Guess the Effect: Substitutions in a Minibinder Against Outer Membrane Lipoprotein Blc

The target is outer membrane lipoprotein Blc: MRAALLGALLLLAGCAGAPPADAPRTVPAVELGRYLGTWYEIARLPNRFQDGGGRACEAVTATYSPRDDGGIGVLNRCDDAGQTREAAGRAYSVPGSGDARLRVSFFWPFYGDYWVIGLDPGYRWAVVGAPDRRYLWVLARERRLAPAEWSRAIAIARSEGFAVERLRLTRQPD
The starting binder, a 75-residue minibinder: DEEEVEEIRRLVREALRLVARAGGPIDWQDAMAAITIAQFAERGPDLSDEERRAALRRLREYIEYLERVLEEAEQ

The predicted pose of the binder on its target:
Amino acid sequence: MRAALLGALLLLAGCAGAPPADAPRTVPAVELGRYLGTWYEIARLPNRFQDGGGRACEAVTATYSPRDDGGIGVLNRCDDAGQTREAAGRAYSVPGSGDARLRVSFFWPFYGDYWVIGLDPGYRWAVVGAPDRRYLWVLARERRLAPAEWSRAIAIARSEGFAVERLRLTRQPD
Amino acid sequence: DEEEVEEIRRLVREALRLVARAGGPIDWQDAMAAITIAQFAERGPDLSDEERRAALRRLREYIEYLERVLEEAEQ
């Protein structure tokens, strides 16, 4: 029982990828089992990839499922002029983040950051952003989000420095 | 190694330039891929040797694909 064992424990607790001091904060923890399933995109900050080319794909959803390797399967869908479009990806949780920071890839081996900065206690809505604040999505379990819940989600995003005045509502047909 | 990392960064920039020239992503998978690539360009973590080789190969294939799409659009 020597100092080497304590050294190993300290290395395991070491700062693998601590966020910058000015980065948005995440929720302390996410129960991934409750986070799986389908989320409707309620709003997003416009980005050149979803909003480029003059026509935005509508009815956007993200579906998360367990993978056999312990990671997360990702399936994004949308409606492009009456046609369903799909994109398949994968994600993993950043160790030590309480599962509130995920890394998501639609083009392996490149991963982007997926930070849960707001989460309804009942898992009915989520606010997801990138550390540089260039990406932000508001997600919900239903196609519409009640005004009080919208106000709560927006307040969190604003408090974390996102440009919420630029949010674009995503059309979700009934 | 550093040379491979710099080449990956160059290819990422080229791919994103080609996406922009095409007027945005061609389809939904392409849009999600481009978001992933753009986020990597800004903050990407170190890649393993296997990942670096895969990144180089896949980026070159992606750039060839984008170039073909642009050639077809110009006809």

Every structure and every binding outcome below was computed; nothing was measured in the laboratory.

1. Would a variant carrying alanine 34 to glutamine and isoleucine 35 to alanine be predicted to bind better or worse than the current lead, here the starting design? Much worse, by prediction, so the lead stays as it is. Both residues sit on the binder's helix 2. Ile35 touches the target's Phe49, Gln50 and Tyr135; Ala35 keeps only Phe49. Gln34 still meets Phe49, as Ala34 did, but the binder's Leu16 and Val19 lose that ring. A likely reason is lost greasy surface around Phe49, though the pair cannot be split.

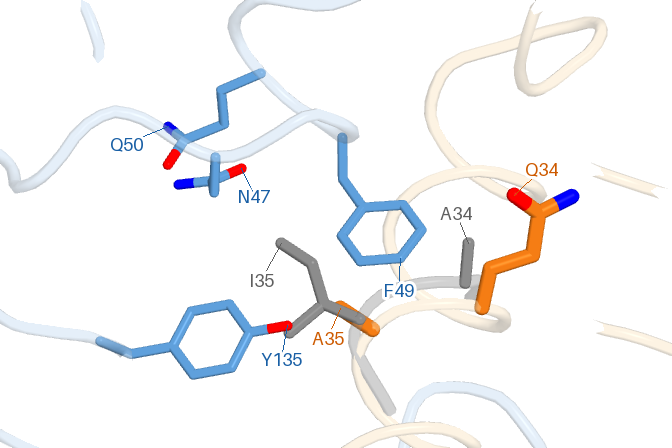
Close-up of alanine 34 to glutamine and isoleucine 35 to alanine, with the old side chains gray, the new ones orange, and the target's Asn47, Phe49, Gln50 and Tyr135 blue. Here and below, any dashes link polar atoms that lie close in one sampled model; a bond that most other predictions lack is treated as absent in the text.

2. Does alanine 55 to asparagine, on the binder's helix 3, hurt or help predicted binding? It hurts, and the predicted loss is large; the lead is unchanged. Ala55 lies against the target's Pro109 and Phe110, while Asn55 keeps only Phe110. Ile8 and Val12, on the binder's helix 1, also lose Phe110. Two new backbone hydrogen bonds to the target's Arg55, from the binder's Gly23 and Ile26, do not rescue the prediction. Asparagine is larger and more polar than alanine, which probably suits this greasy spot poorly.

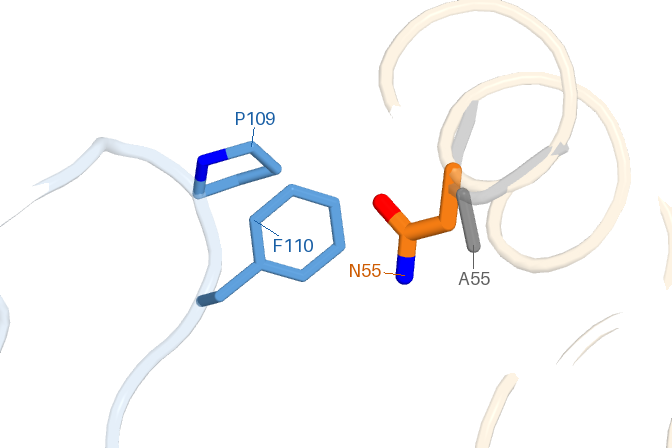
Close-up of alanine 55 to asparagine, with the old binder laid onto the new pose and the target's Pro109 and Phe110 drawn.

3. Sort this double variant into stronger binder, weaker binder or no change: alanine 33 to tyrosine on helix 2, with alanine 55 to serine on helix 3. It falls in the weaker bin, with a large predicted drop, and neither substitution is kept. Tyr33 touches the target's Phe106 as well as the Phe107 that Ala33 already met. Ser55, however, loses Pro109, and Ile8 and Val12 again come away from Phe110. A polar group at position 55 may be part of the problem, as with asparagine, but the tyrosine's share is unknown.

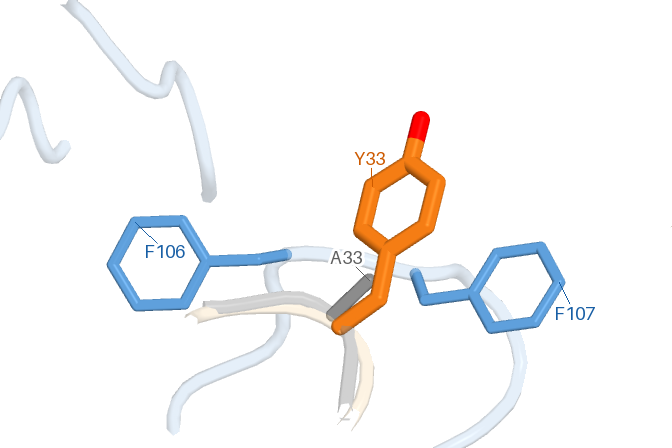
Close-up of alanine 33 to tyrosine, with the target's Phe106 and Phe107 drawn.

4. Is the leucine 16 to valine variant, changed on helix 1, a predicted improvement over the current lead? No, it is a predicted step backward, and leucine stays. Both side chains rest against the target's Phe49, and the binder's Arg43 even gains a hydrogen bond to the backbone of Tyr111. The list of contacts therefore doesn't explain the loss. Valine is shorter than leucine, so it may simply cover less of the Phe49 ring.

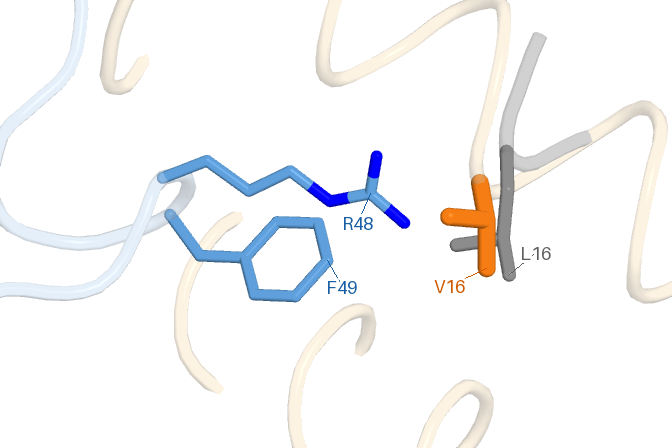
Close-up of leucine 16 to valine, with the target's Arg48 and Phe49 drawn.

5. Would the alanine 34 to glutamate variant be expected to bind better or worse than the current lead? Worse, according to the prediction, so Ala34 remains. Glu34 forms a salt bridge with the target's Arg48 and still touches Phe49, while the binder's Trp28 gains Asn76. In exchange, Val19 loses Phe49. The new charge pair looks attractive on paper, but a charged group beside an aromatic ring probably costs more here than the pair returns.

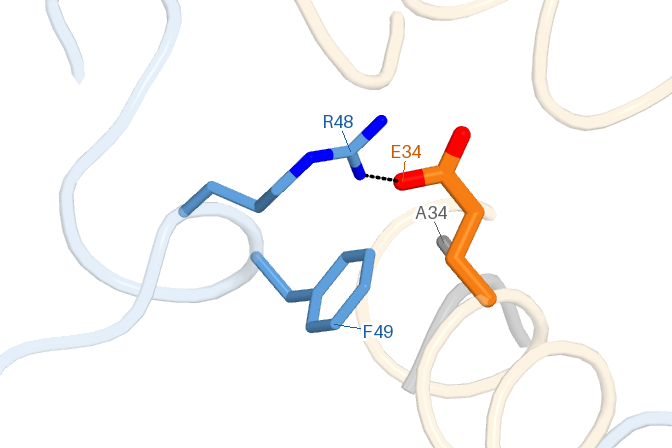
Close-up of alanine 34 to glutamate, with the target's Arg48 and Phe49 drawn.

6. Does glutamate 42 to glutamine, near the end of helix 2, hurt or help the binder's predicted binding? Neither; the two are predicted to be about equal, and the lead keeps its glutamate. Glu42 forms a salt bridge with the target's Arg134 but also sits near Asp132, which carries the same negative charge. Gln42 has only slight contact with either. Losing an attraction and a repulsion together may roughly cancel out.

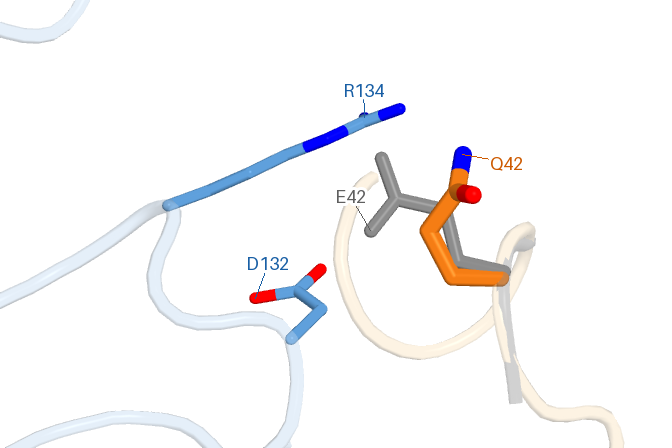
Close-up of glutamate 42 to glutamine, with the target's Asp132 and Arg134 drawn.

7. Into which bin goes the variant with glutamine 39 to methionine on helix 2 and tyrosine 62 to phenylalanine on helix 3: stronger binder, weaker binder or no change? Stronger, by prediction, and both substitutions are carried forward in a new lead. Gln39 touches the target's Gly112 and Tyr135 and hydrogen-bonds to the backbone of Asp113. Met39 gives up that bond but rests against all three residues. Phe62 keeps Tyr62's contact with Phe107, and Ile26 gains a backbone hydrogen bond to Arg55. Greasier side chains may suit these spots, but the gain cannot be assigned to either one.

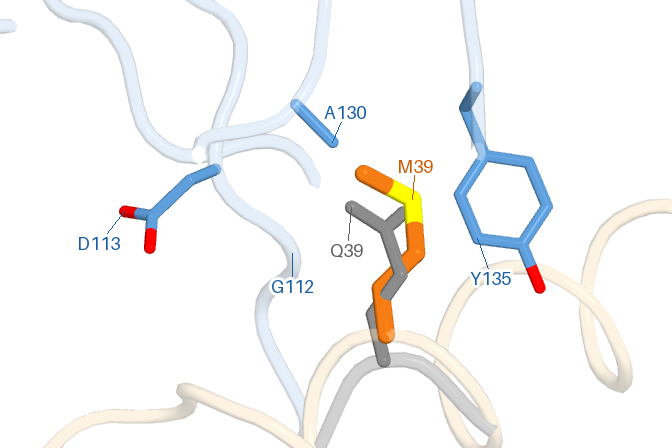
Close-up of glutamine 39 to methionine, with the target's Gly112, Asp113, Ala130 and Tyr135 drawn.

8. Is the glutamine 29 to tyrosine variant, changed on helix 2, a predicted improvement over the current lead? No, it is predicted to be a step backward, and Gln29 stays. Glutamine touches the target's Ala87 and hydrogen-bonds to the backbone of Ala88 and Phe106. Tyr29 keeps Ala87 but neither hydrogen bond. Elsewhere, the binder's Ala31 gains Phe49 and Ile26 loses its bond to Arg55. A bulky ring may be a poor replacement for a slimmer polar chain here.

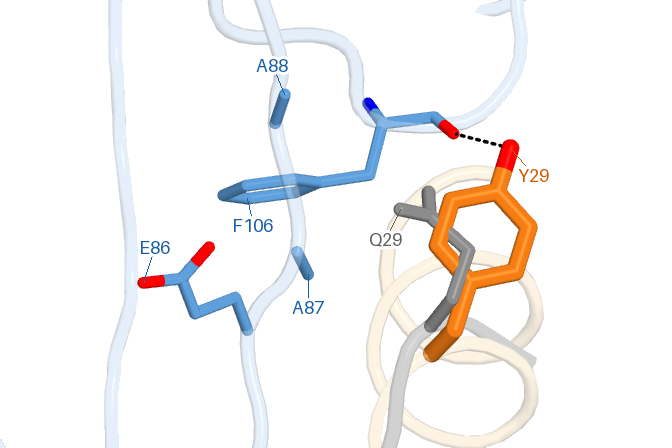
Close-up of glutamine 29 to tyrosine, with the target's Glu86, Ala87, Ala88 and Phe106 drawn.

9. Would glutamine 29 to arginine, at the same position, give a variant predicted to bind better or worse than the current lead? Neither; it comes out about the same, and the lead is unchanged. Arg29 also loses both hydrogen bonds and has only light contact with the target's Glu86 and Ala87. Ile26 again loses Arg55, while Trp28 gains a hydrogen bond to the backbone of Asn76. Losing glutamine's bonds is therefore not enough by itself to explain the tyrosine result. Arginine's positive charge near Glu86 may offset some of the cost.

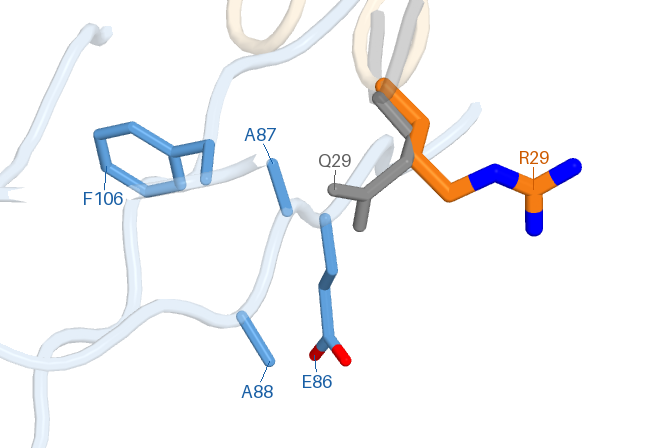
Close-up of glutamine 29 to arginine, with the target's Glu86, Ala87, Ala88 and Phe106 drawn.

10. Do isoleucine 26 to tyrosine, in the loop before helix 2, and isoleucine 37 to alanine, on that helix, hurt or help predicted binding when made together? They hurt, by a large predicted margin, and neither is kept. Ile37 covers the target's Phe107 and Phe110; Ala37 reaches only Phe110. Tyr26 loses the backbone hydrogen bond to Arg55, and Met32 and Ile35 both lose Gln50. Shrinking a greasy side chain between two aromatic rings is a plausible cause, but Tyr26 may contribute too.

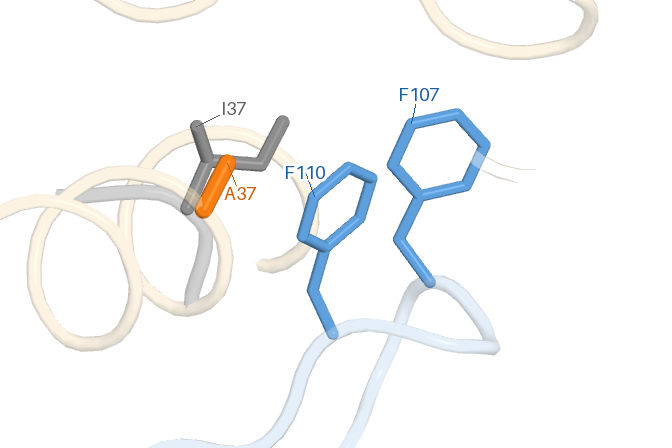
Close-up of isoleucine 37 to alanine, with the target's Phe107 and Phe110 drawn.

11. Stronger binder, weaker binder or no change: where does phenylalanine 40 to methionine, on helix 2, belong? The prediction is no change, so Phe40 stays in the lead. Phenylalanine lies against the target's Phe110. Met40 does too and adds Tyr111, while the binder's Leu47 gains Pro109. Both side chains are large and greasy, which probably explains why one can stand in for the other.

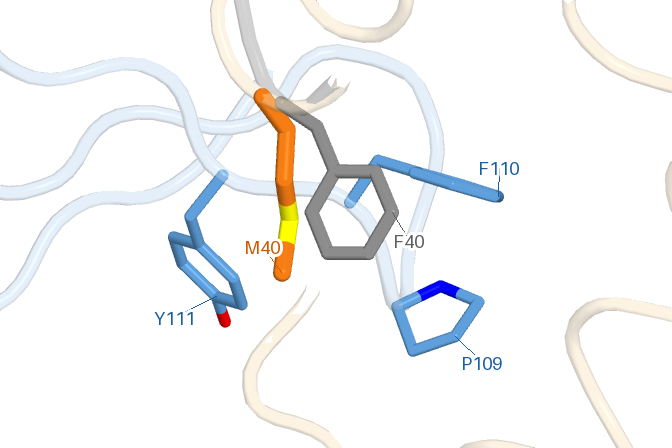
Close-up of phenylalanine 40 to methionine, with the target's Pro109, Phe110 and Tyr111 drawn.

12. Is the variant with alanine 20 to glutamate on helix 1 and tryptophan 28 to tyrosine on helix 2 a predicted improvement over the current lead? Yes, it is predicted to bind better, and both substitutions join the lead. Ala20 has no lasting contact with the target, whereas Glu20 forms a salt bridge with Arg48. Tyr28 gives up tryptophan's contacts with Gln50 and Cys57, gains Asn76 and Arg77, and keeps Cys78, Arg85, Glu86 and Ala87. The opposite charges at position 20 offer one plausible reason, but the two effects are not separated.

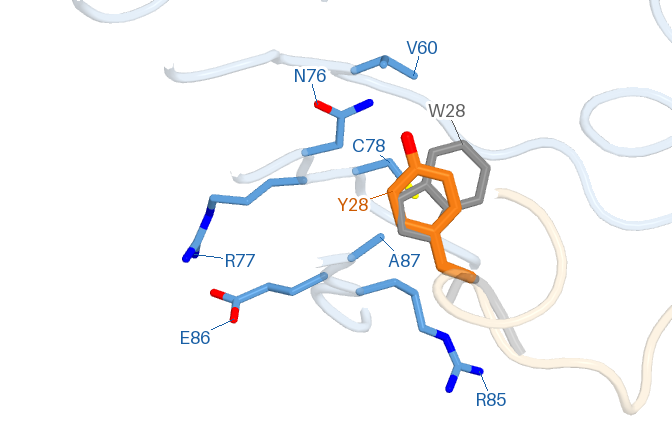
Close-up of tryptophan 28 to tyrosine, with the target's Val60, Asn76, Arg77, Cys78, Arg85, Glu86 and Ala87 drawn.

13. Would the alanine 34 to glycine variant be predicted to bind better or worse than the current lead? About the same, so alanine is retained. Gly34 has only a faint contact with the target's Phe49. Around it, contacts shift both ways: Arg43 gains Pro131 and Pro45 gains Arg103, while Met32 loses Gln50. Removing alanine's one small methyl group probably matters little, in contrast to the glutamate tried here earlier.

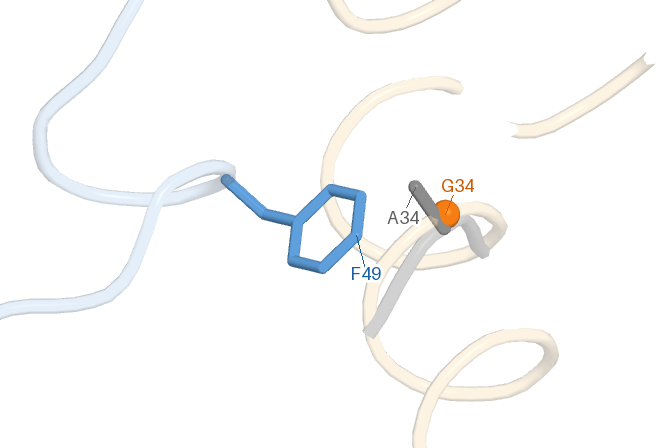
Close-up of alanine 34 to glycine, with the target's Phe49 drawn.

14. Does arginine 58 to phenylalanine, on helix 3, hurt or help predicted binding? It hurts, with a large predicted loss, and the lead keeps its arginine. Arg58 touches the target's Phe107 and hydrogen-bonds to the backbone of Trp108. Phe58 touches both residues but cannot make that bond with its side chain. The extra aromatic contact evidently does not compensate in the prediction, and the lost polar interaction is a likely reason.

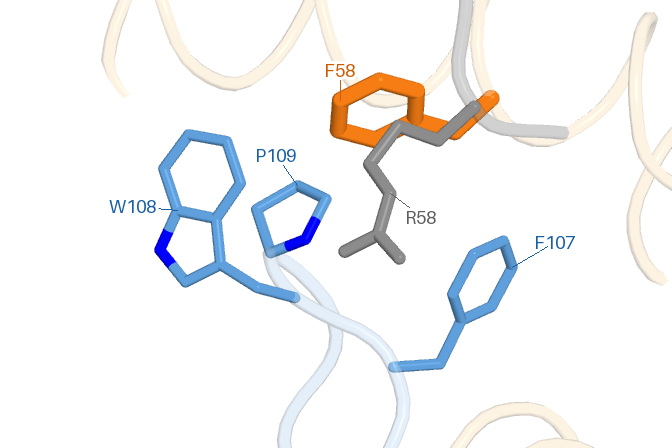
Close-up of arginine 58 to phenylalanine, with the target's Phe107, Trp108 and Pro109 drawn.

15. Sort threonine 36 to phenylalanine, on helix 2, into stronger binder, weaker binder or no change. It is predicted to be a stronger binder, and Phe36 enters the lead. Thr36 touches the target's Ser105, Phe110 and Tyr111 and hydrogen-bonds to the backbone of Phe106. Phe36 drops these for Val104, Phe106 and Gly112. Nearby, Ile35 and Met39 both gain Trp137, though Ile8 loses Phe110. Here a large aromatic side chain seems to repay the lost hydrogen bond, probably through greasy contact.

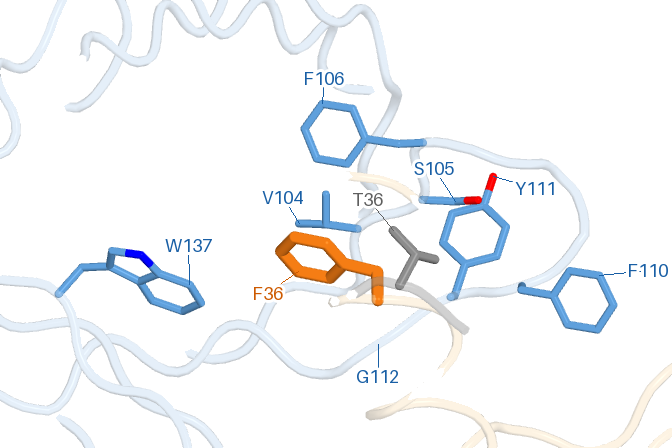
Close-up of threonine 36 to phenylalanine, with the target's Val104, Ser105, Phe106, Phe110, Tyr111, Gly112 and Trp137 drawn.

16. Is the variant pairing leucine 16 to valine on helix 1 with isoleucine 35 to methionine on helix 2 a predicted improvement over the current lead? No, it is a predicted step backward, and neither substitution is adopted. Val16 touches the target's Arg48 and Phe49. Met35 keeps Ile35's contacts with Phe49, Gln50, Tyr135 and Trp137 but loses Asn47. Val19 also loses Phe49, and Met39 loses Trp137. The shorter valine was predicted to be worse on its own, so it may account for some of this; methionine's part is unclear.

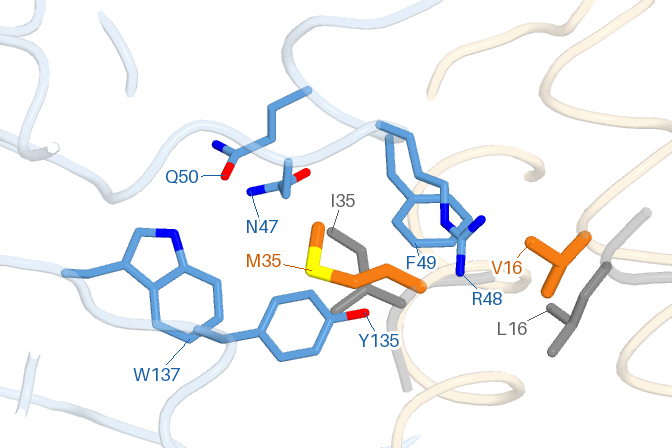
Close-up of leucine 16 to valine and isoleucine 35 to methionine, with the target's Asn47, Arg48, Phe49, Gln50, Tyr135 and Trp137 drawn.

The best design overall is the lead set by the threonine 36 to phenylalanine variant. It also carries Glu20, Tyr28, Met39 and Phe62, and it is predicted to bind far better than the starting design.

The final binder: DEEEVEEIRRLVREALRLVERAGGPIDYQDAMAAIFIAMFAERGPDLSDEERRAALRRLREFIEYLERVLEEAEQ

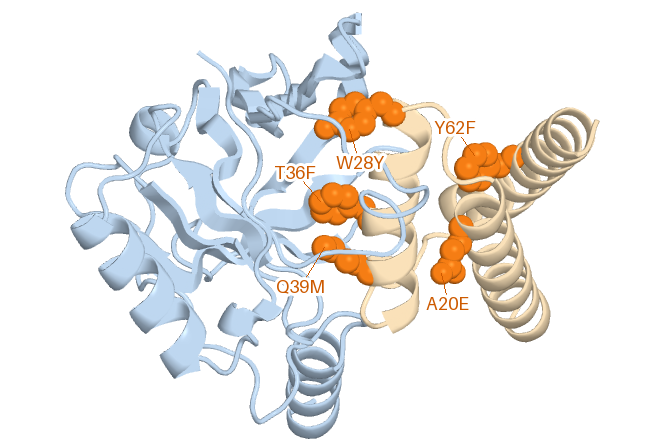
The whole final complex, with the target pale blue, the binder pale orange, and the side chains that differ from the start shown as orange spheres.

What does this target want from a binder? The predictions favor a greasy helix 2 set against the target's aromatic residues. Position 36 favors phenylalanine over threonine, and position 40 accepts either phenylalanine or methionine. Isoleucine is the safer choice at 35 and 37, since the variants that changed them fared worse, though always alongside a second substitution. Methionine 39 and phenylalanine 62 arrived together in a better variant, so their separate worth is unknown.

Around the target's Phe49, keep leucine at 16 and something very small at 34: alanine and glycine are predicted to be equal there, while glutamate is worse. Position 55 also favors alanine, and polar replacements are best avoided.

Polar groups pay where they have a suitable partner. Arginine 58, beside the backbone of Trp108, should stay. Glutamate 20, facing Arg48, is promising but was tested only together with tyrosine 28. Position 29 tolerates glutamine or arginine but not tyrosine, and position 42 accepts glutamate or glutamine. The broader lesson is that a new salt bridge or an extra aromatic contact is no guarantee of a better prediction: what the old side chain was doing matters just as much.